The starting design is an antibody Fv set against a Death-on-curing family protein from Paucilactobacillus.

Target: MNNIIYLTADIVIAINHQIVEINGVPKQKASIKDSKALESLIALPKQTSFGQELYPSMSAKAAIIFIKIIKKHVFADANKRTAVISLLWFLRKNNYNLNVNQKQLADYTLLIAKTDDNQLNYNNIIRWIDERISKTV

Starting design: VH: EVQLVESGGGLVQPGGSLKLSCAASGFSLSFNWVHWVRQASGKGLEWVGRIKDKTDGYATAYAASMRGRLTISRDDSKNTAFLQMNSLKSDDTAMYYCVIRFFYGKSQWGQGTLVTVSS VL: DIVMTQSPLSLSVTPGEPASISCRSSQSLVDSNGYTYLEWYLQKPGQSPQPLIYLVSDRYSGVPDRFSGSGSGTDFTLKIIRVEAEDAGTYYCMQGVQDPITFGQGTRLEIK

Folding the sequences together gives this model.
């Protein structure tokens, strides 16, 4: 049975809230800037066009959530760290390991954050993840 | 404010049963694993068991010394976890803590609830 | 089970002097994603354990920067740069990489 466990708005909000407490930033509601954008981006992994998924692979689903959390600035703080932890959560819950260390992932996250939206190559990011994931069960 | 509050401790006779509660506020329990840890007076800390979240099928694990006498459960709609203890012995006398382990390695502890097993 | 061994078990320090506590694990605490699940706690008499450090070196919110953690693999250290009276208590290391979660036997820190 290949039922995919997806991130929800509540899970991503919970992740951001837990990260932000380290820095002493305000309550969960105070930390979210755009709840509608959050609801939209968590729906993207399931998006279809003409009856076919736009993000059919695990790496494609993981990539679209990771990129959008980084770029859409849904939270007041910790958008990059929230994206990293959300990516790891999604992969781990679906029985994948991401075979990178924290520095490699942080550096890649920063690269995505610094790249202009119109210059971002989604297929390269999907490939980067695909080459580094492995199934645990 | 983020809080964990244990309750349900007290005095119970050997062979008795007791159910502890761990109520979370200020965050959702639903996506986190819940552990129970105990400490006898003047002793070290001892893991008792845990329950995973819904996405892991609420899978449980227990310390070998406690296996068969404990049941850990949760009710995510009430943001609460439970530790049912049966066939209690005097050496189960301890402070019992619930501990939430967040995905990225951070933990949240409650203040504890005291269980005393004495005739 | 992963055995956590602390040294020293007791330490007496003059206020303003440094303190160092060692924790060794019987096997690696590194998970498949490279995270090292080693935490440090302070327990004052009559109180619950107070978290200090997670992931080897990250301070919990509100923990003074005179506390620092370091180490890798199986060998870890908690340092207090300048000990203050409020630092007295028992320090525990903890591994969270696998069940059962295990703790060191504790290090009692006394202030002279």

Numbering runs sequentially along each chain. Binder residues are marked VH or VL, and unmarked residues are the target's. All structures and outcomes here are computed by a model, with nothing measured in the lab.

CDR-H3 lies across a helical surface that includes Gln18, Ile19, Ile22, Ile85, Leu88 and Trp89. CDR-H1 reaches Asp10 and Ile11, CDR-H2 gathers around Lys93, and CDR-L1 meets Arg92 and the strand carrying Asn97 and Leu98. Each trial alters the incumbent, the best design so far, and is compared with it.

Problem 1. VH Phe103 rests against Ile85, Leu88, Trp89 and Arg92, and VL Asp31 forms a salt bridge with Arg92. Does VH F103P/VL D31N enhance predicted binding?

Solution. No, it greatly reduces predicted binding, and no reliable pose emerges. Proline probably covers less of the hydrophobic patch and constrains the loop, while asparagine gives up the charge pairing. Either could be responsible.

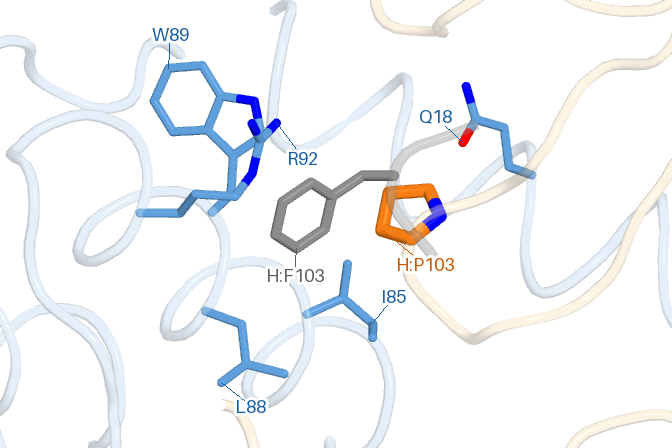
VH F103P beside Ile85, Leu88, Trp89 and Arg92, with the old side chain gray, the new one orange and target residues blue. Throughout, dashed lines are the polar contacts of just the one model drawn; the discussion ignores those that don't recur across predictions.

Problem 2. VL Asn33 hydrogen-bonds to Arg92 and the Leu98 backbone, near the patch under VH Phe103. Where does VH F103E/VL N33D land relative to the incumbent?

Solution. Far below it in the prediction, with no trustworthy placement. The likelier cost is glutamate, since burying a charge among nonpolar side chains is expensive.

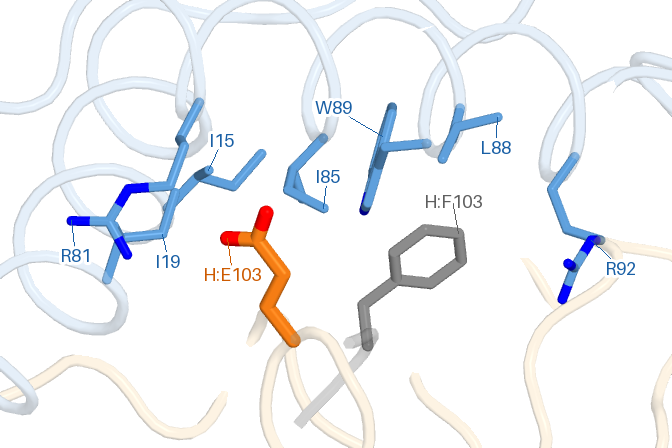
VH F103E overlaid on the incumbent's pose, near Ile85, Leu88, Trp89 and Arg92.

Problem 3. VH Asp56 pairs with Lys93, VH Phe102 leans on Gln18, and VH Phe103 covers the hydrophobic patch. Describe the change in predicted affinity from VH D56G/F102R/F103R.

Solution. Predicted affinity falls steeply, leaving the pose uncertain. Removing an acid and adding arginines plausibly suits neither the nonpolar surface nor the positive Arg92 and Lys93.

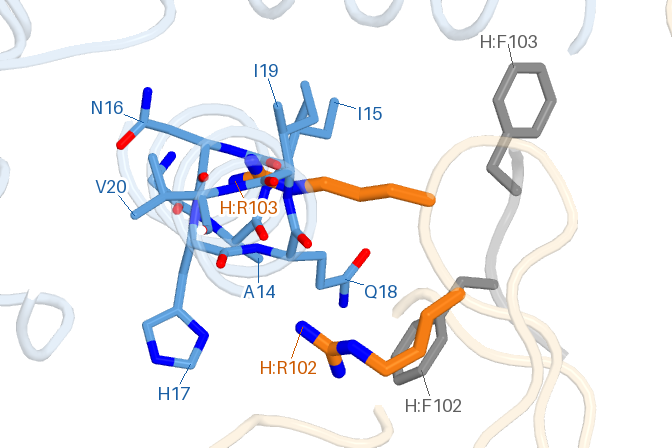
VH F102R/F103R overlaid on the incumbent's pose, near Ala14, Ile15, Gln18 and Ile19.

Problem 4. VH Lys106 lies against Ile22, and VL Ser32 hydrogen-bonds to Asn97. Does VH K106W/VL S32L weaken the predicted hold on the target?

Solution. Yes, the modelled hold is reduced. Tryptophan contacts Gln18, Ile19 and Asn23, and leucine meets Asn97 without the hydrogen bond. VH Val2 also gains Glu21, and VH Phe31 gains Ala14. Added contact evidently does not ensure a better fit, and bulk may be unwelcome at either site.

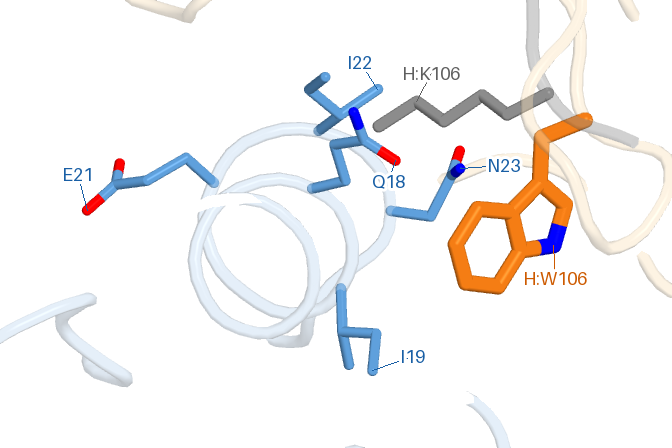
VH K106W beside Gln18, Ile19, Ile22 and Asn23.

Problem 5. VH Thr55 nestles among Ile5, Trp89 and Lys93, hydrogen-bonding to the lysine. VH Phe102 touches Gln18, and VH Lys106 touches Ile22. Say what VH T55N/F102Y/K106I does to the modelled interaction.

Solution. It loosens the modelled interaction drastically, and the binder cannot be placed with confidence. Asparagine may fit Ile5 and Trp89 less well than threonine's methyl group does, but the other replacements could matter as much.

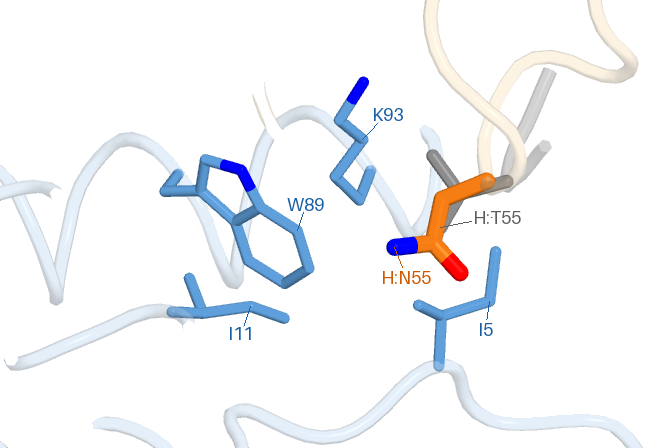
VH T55N among Ile5, Ile11, Trp89 and Lys93.

Problem 6. VH Tyr104 contacts Gln18, Ile19 and Ile85 and hydrogen-bonds to the backbone of the first two. VH Asp56 pairs with Lys93, while framework VL Tyr54 has no regular partner. How does VH D56S/Y104F/VL Y54K compare with the incumbent in predicted affinity?

Solution. It falls far short, without a dependable pose. The salt-bridging acid and the tyrosine hydroxyl vanish as a positive charge arrives, and their effects cannot be separated.

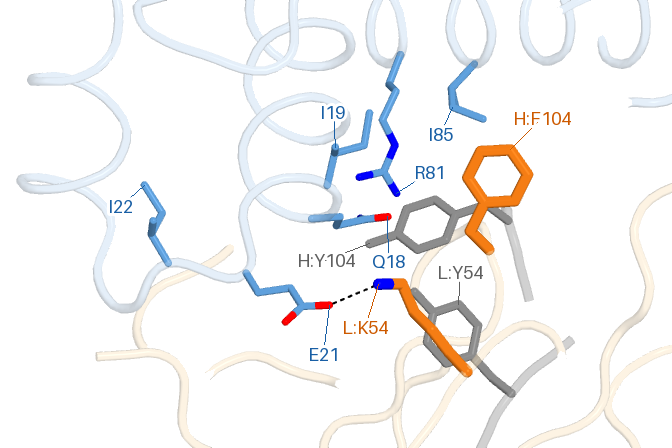
VH Y104F/VL Y54K near Gln18, Ile19, Ile22 and Ile85.

Problem 7. VH Asp53 forms a salt bridge with Lys93, which VH Thr55 also engages while touching Ile5 and Trp89. Does VH D53H/T55S enhance predicted binding?

Solution. No, predicted binding drops sharply and the pose is unresolved. Histidine lacks the negative charge and serine lacks the methyl, so CDR-H2 may lose both electrostatic and nonpolar support.

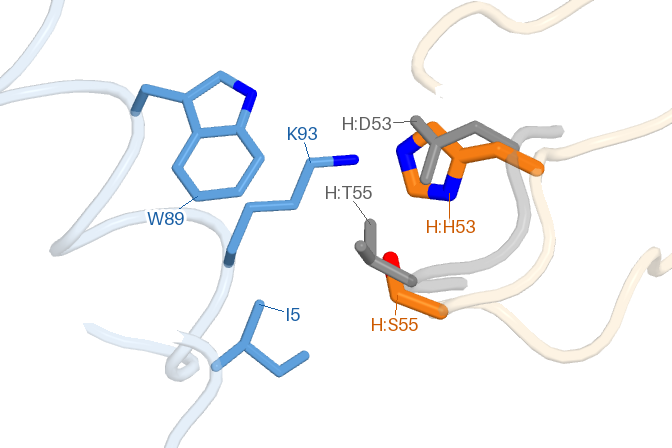
VH D53H/T55S overlaid on the incumbent's pose, near Ile5, Trp89 and Lys93.

Problem 8. VH Thr55 sits by Ile5, Trp89 and Lys93, and VL Ser32 bonds to Asn97. Where does VH T55D/VL S32R land relative to the incumbent?

Solution. It is predicted far below, with no credible arrangement. Aspartate could pair with Lys93 but would put charge against nonpolar neighbours. Arginine may crowd the strand or repel Arg92.

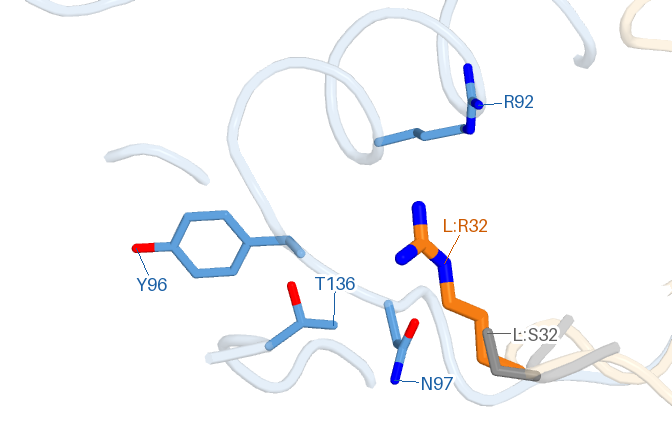
VL S32R near Arg92, Tyr96 and Asn97.

Problem 9. VH Phe102 contacts Gln18, VH Phe103 lies on the patch around Trp89, and VL Tyr54 has no consistent contact. Describe the change in predicted affinity from VH F102L/F103Y/VL Y54R.

Solution. Predicted affinity plunges, and no pose is convincing. Tyrosine's hydroxyl might be poorly accommodated in the patch, though the lost ring at VH 102 and the added charge are also candidates.

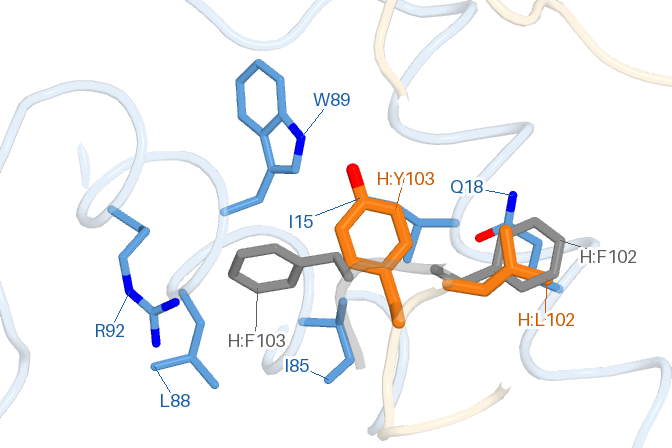
VH F102L/F103Y overlaid on the incumbent's pose, near Gln18, Ile85, Leu88 and Trp89.

Problem 10. VH Asn32 grazes Gln18, and VH Phe102 presses against it. Does VH N32E/F102V weaken the predicted hold?

Solution. Yes, the modelled hold is greatly reduced, and the placement is doubtful. Valine may be too short to cover Gln18, or glutamate too long for the space beside it.

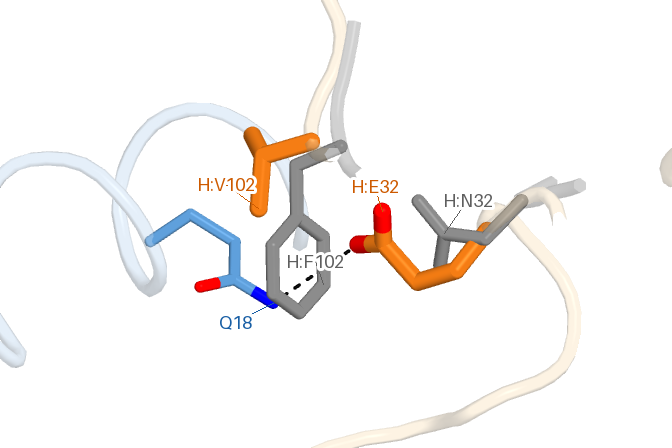
VH N32E/F102V beside Gln18.

Problem 11. VH Phe31 touches Asp10 and Ile11, VH Asn32 brushes Gln18, and VL Asn33 bonds to Arg92 and the Leu98 backbone. Say what VH F31I/N32D/VL N33T does to the modelled interaction.

Solution. Nothing notable; the modelled interaction holds and the incumbent stays. Isoleucine meets Ile11, Ala14, Ile15 and Gln18, and aspartate hydrogen-bonds to Gln18. New bonds also join the VH Ser28 backbone to Gln18 and VH Lys106 to Asn23. Threonine only skims Asn97, Leu98 and Val100, so losses in VL may cancel gains in VH.

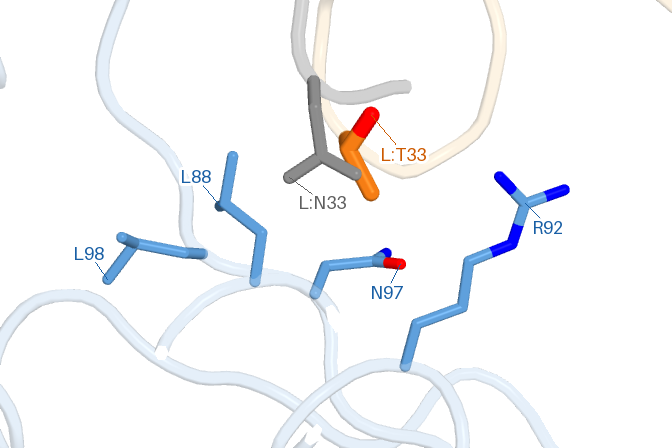
VL N33T near Leu88, Arg92, Asn97 and Leu98.

Problem 12. VH Tyr104 lies against Gln18, Ile19 and Ile85, with hydrogen bonds to the target backbone, and VL Ser32 bonds to Asn97. How does VH Y104I/VL S32G compare with the incumbent in predicted affinity?

Solution. It outperforms the incumbent in the prediction and takes its place. Isoleucine keeps the same neighbours without the hydrogen bonds, glycine lightly touches Asn97, Leu98 and Asn99, and VL Asn33 loses its bond to Arg92. An aliphatic side chain may fit better between the target's isoleucines, or glycine may let CDR-L1 settle closer to the strand.

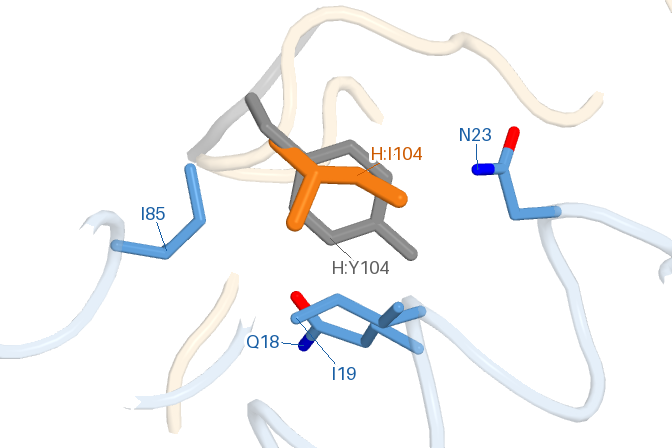
VH Y104I among Gln18, Ile19, Asn23 and Ile85.

Problem 13. VH Lys106 now hydrogen-bonds to Asn23 and the Ile22 backbone. VL Asn33 touches Leu88 and bonds to the Leu98 backbone, and VL Tyr35 contacts Leu88 and Gln102. Does VH K106G/VL N33D/Y35F enhance predicted binding?

Solution. No, predicted binding is essentially unaltered, and the incumbent stays. Glycine loses contact, aspartate forms a salt bridge with Arg92, and phenylalanine adds Leu105. VL Tyr54 and VL Tyr60 meet Ile22, VH Val2 moves from Ile22 to Glu21, and VH Gly26 loses a backbone bond to His17. That VL N33D is tolerated here points toward VH F103E as the trouble in trial 2, although the backgrounds differ.

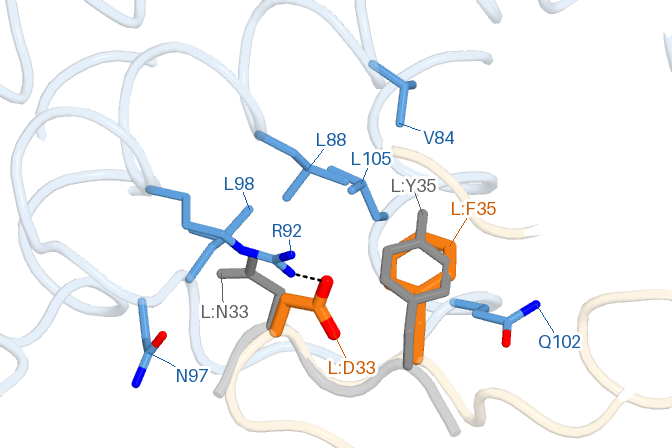
VL N33D/Y35F near Leu88, Arg92, Gln102 and Leu105.

Problem 14. In the incumbent, VH Phe31 contacts Asp10, Ile11 and Ala14, and VH Asn32 hydrogen-bonds to Gln18. Where does VH F31I/N32D land relative to it?

Solution. Above it in the prediction, so this becomes the incumbent. Isoleucine keeps Ile11 and Ala14 but leaves Asp10, and aspartate retains the bond to Gln18. The helix may prefer a compact nonpolar partner, and a carboxylate may accept the hydrogen bond more strongly. Trial 11 included this pair without gain, but it also carried VL N33T and had a different parent.

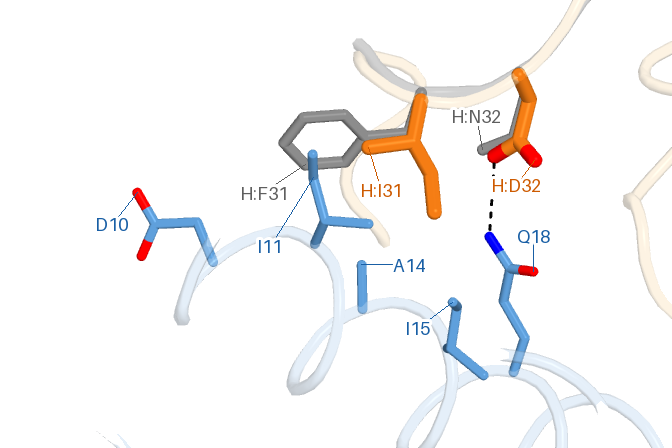
VH F31I/N32D beside Asp10, Ile11, Ala14 and Gln18.

Problem 15. VH Gly26 grazes His17, VH Thr55 touches Ile5 and Trp89 and bonds to Lys93, and VH Phe103 covers Ile85, Leu88, Trp89 and Arg92. Describe the change in predicted affinity from VH G26T/T55Q/F103L.

Solution. Predicted affinity holds steady, and the incumbent stays. Threonine still only grazes His17. Glutamine lies along Ile5, Ile11, Trp89 and Lys93 without the hydrogen bond. Leucine contacts Ile15, Ile85 and Trp89, and its backbone bonds to Gln18. VH Ile31 also gains Ile15, and VH Ile104 gains Ile22. The patch seems to need hydrophobic bulk more than an aromatic ring.

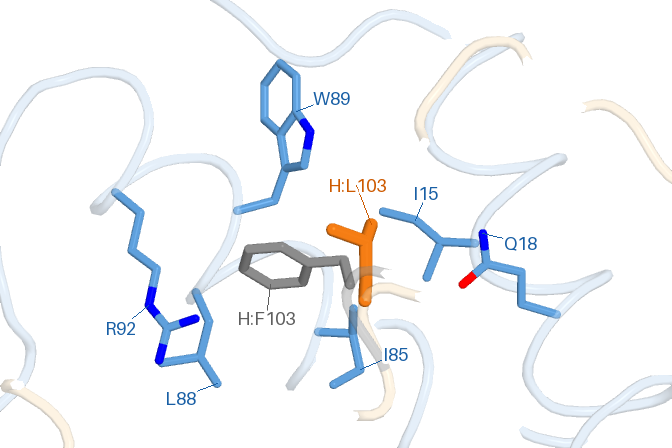
VH F103L among Ile15, Gln18, Ile85 and Trp89.

Problem 16. VH Lys106 rests on Ile22 and Asn23, bonding to the Ile22 backbone, while VL Asn33 touches Leu88 and bonds to the Leu98 backbone. Does VH K106N/VL N33Y weaken the predicted hold?

Solution. No, the modelled hold is about the same, and the incumbent stays. Asparagine hydrogen-bonds to Asn23, while VL Tyr54 loses its own bond there. The new tyrosine spreads over Leu88, Arg92, Tyr96, Asn97 and Leu98, bonding to the backbones of Arg92 and Tyr96. The contacts do not explain why this brings no gain.

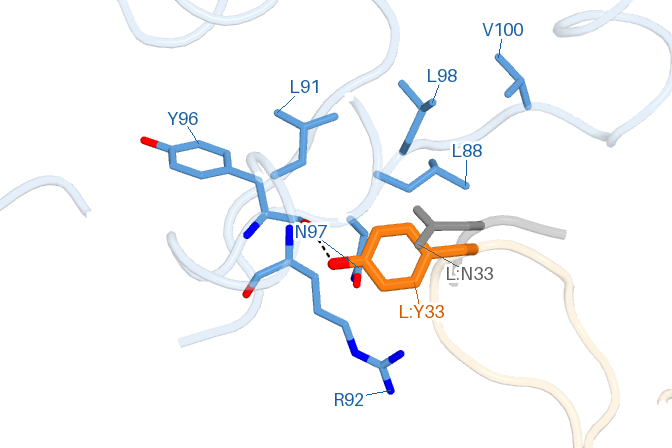
VL N33Y near Leu88, Arg92, Tyr96 and Leu98.

Problem 17. VH Ser28 has no lasting contact, VH Lys106 engages Ile22 and Asn23, and VL Asn33 meets Leu88 and the Leu98 backbone. Say what VH S28T/K106G/VL N33I does to the modelled interaction.

Solution. It tightens the modelled interaction, giving a new incumbent. Neither new VH residue keeps steady contact, while isoleucine lies against Leu88 and Arg92. VL Gly32 gains a backbone-to-backbone bond with Leu98, VH Ile31 reaches Ile15, and VL Tyr54 loses its bond to Asn23. Isoleucine may supply nonpolar contact while its neighbour takes over bonding to the strand, though no replacement is tested alone.

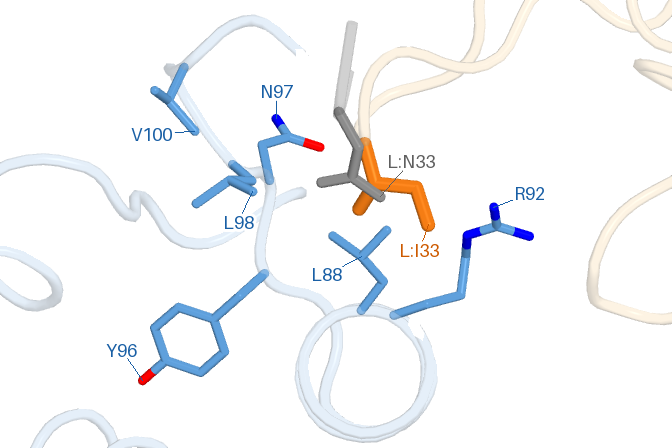
VL N33I beside Leu88, Arg92 and Leu98.

The best design overall carries VH S28T/F31I/N32D/Y104I/K106G and VL S32G/N33I. It is predicted to bind far better than the start, with a confidently modelled interface.

Final design: VH: EVQLVESGGGLVQPGGSLKLSCAASGFTLSIDWVHWVRQASGKGLEWVGRIKDKTDGYATAYAASMRGRLTISRDDSKNTAFLQMNSLKSDDTAMYYCVIRFFIGGSQWGQGTLVTVSS VL: DIVMTQSPLSLSVTPGEPASISCRSSQSLVDGIGYTYLEWYLQKPGQSPQPLIYLVSDRYSGVPDRFSGSGSGTDFTLKIIRVEAEDAGTYYCMQGVQDPITFGQGTRLEIK

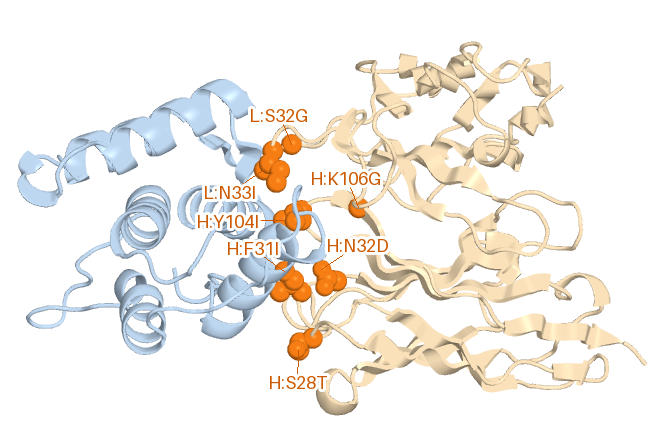
The whole final complex, with the target pale blue, the binder pale orange and side chains that differ from the start as orange spheres.

Because replacements always came in groups, preferences at single positions are inferences. The predictions favor a hydrophobic core: phenylalanine, or perhaps leucine, at VH 103 against Ile85 and Trp89, isoleucine at VH 104 against Ile19 and Ile85, and isoleucine at VH 31 along Ile11, Ala14 and Ile15. Gln18 is served by aspartate at VH 32 and phenylalanine at VH 102, and every variant lacking that phenylalanine fares far worse.

Around this core, they favor acids at VH 53 and VH 56 for Lys93 and at VL 31 for Arg92. Threonine at VH 55 suits the mixed surface of Ile5, Trp89 and Lys93, with glutamine tolerated. Glycine at VL 32 lets the backbone pair with Leu98, while isoleucine at VL 33 and an aromatic residue at VL 35 cover Leu88. VH 106 appears to need no side chain.

The predictions argue against charge or proline at VH 103, loss of the acids facing Arg92 and Lys93, added positive charge, and bulky replacements at VL 32 or VH 106.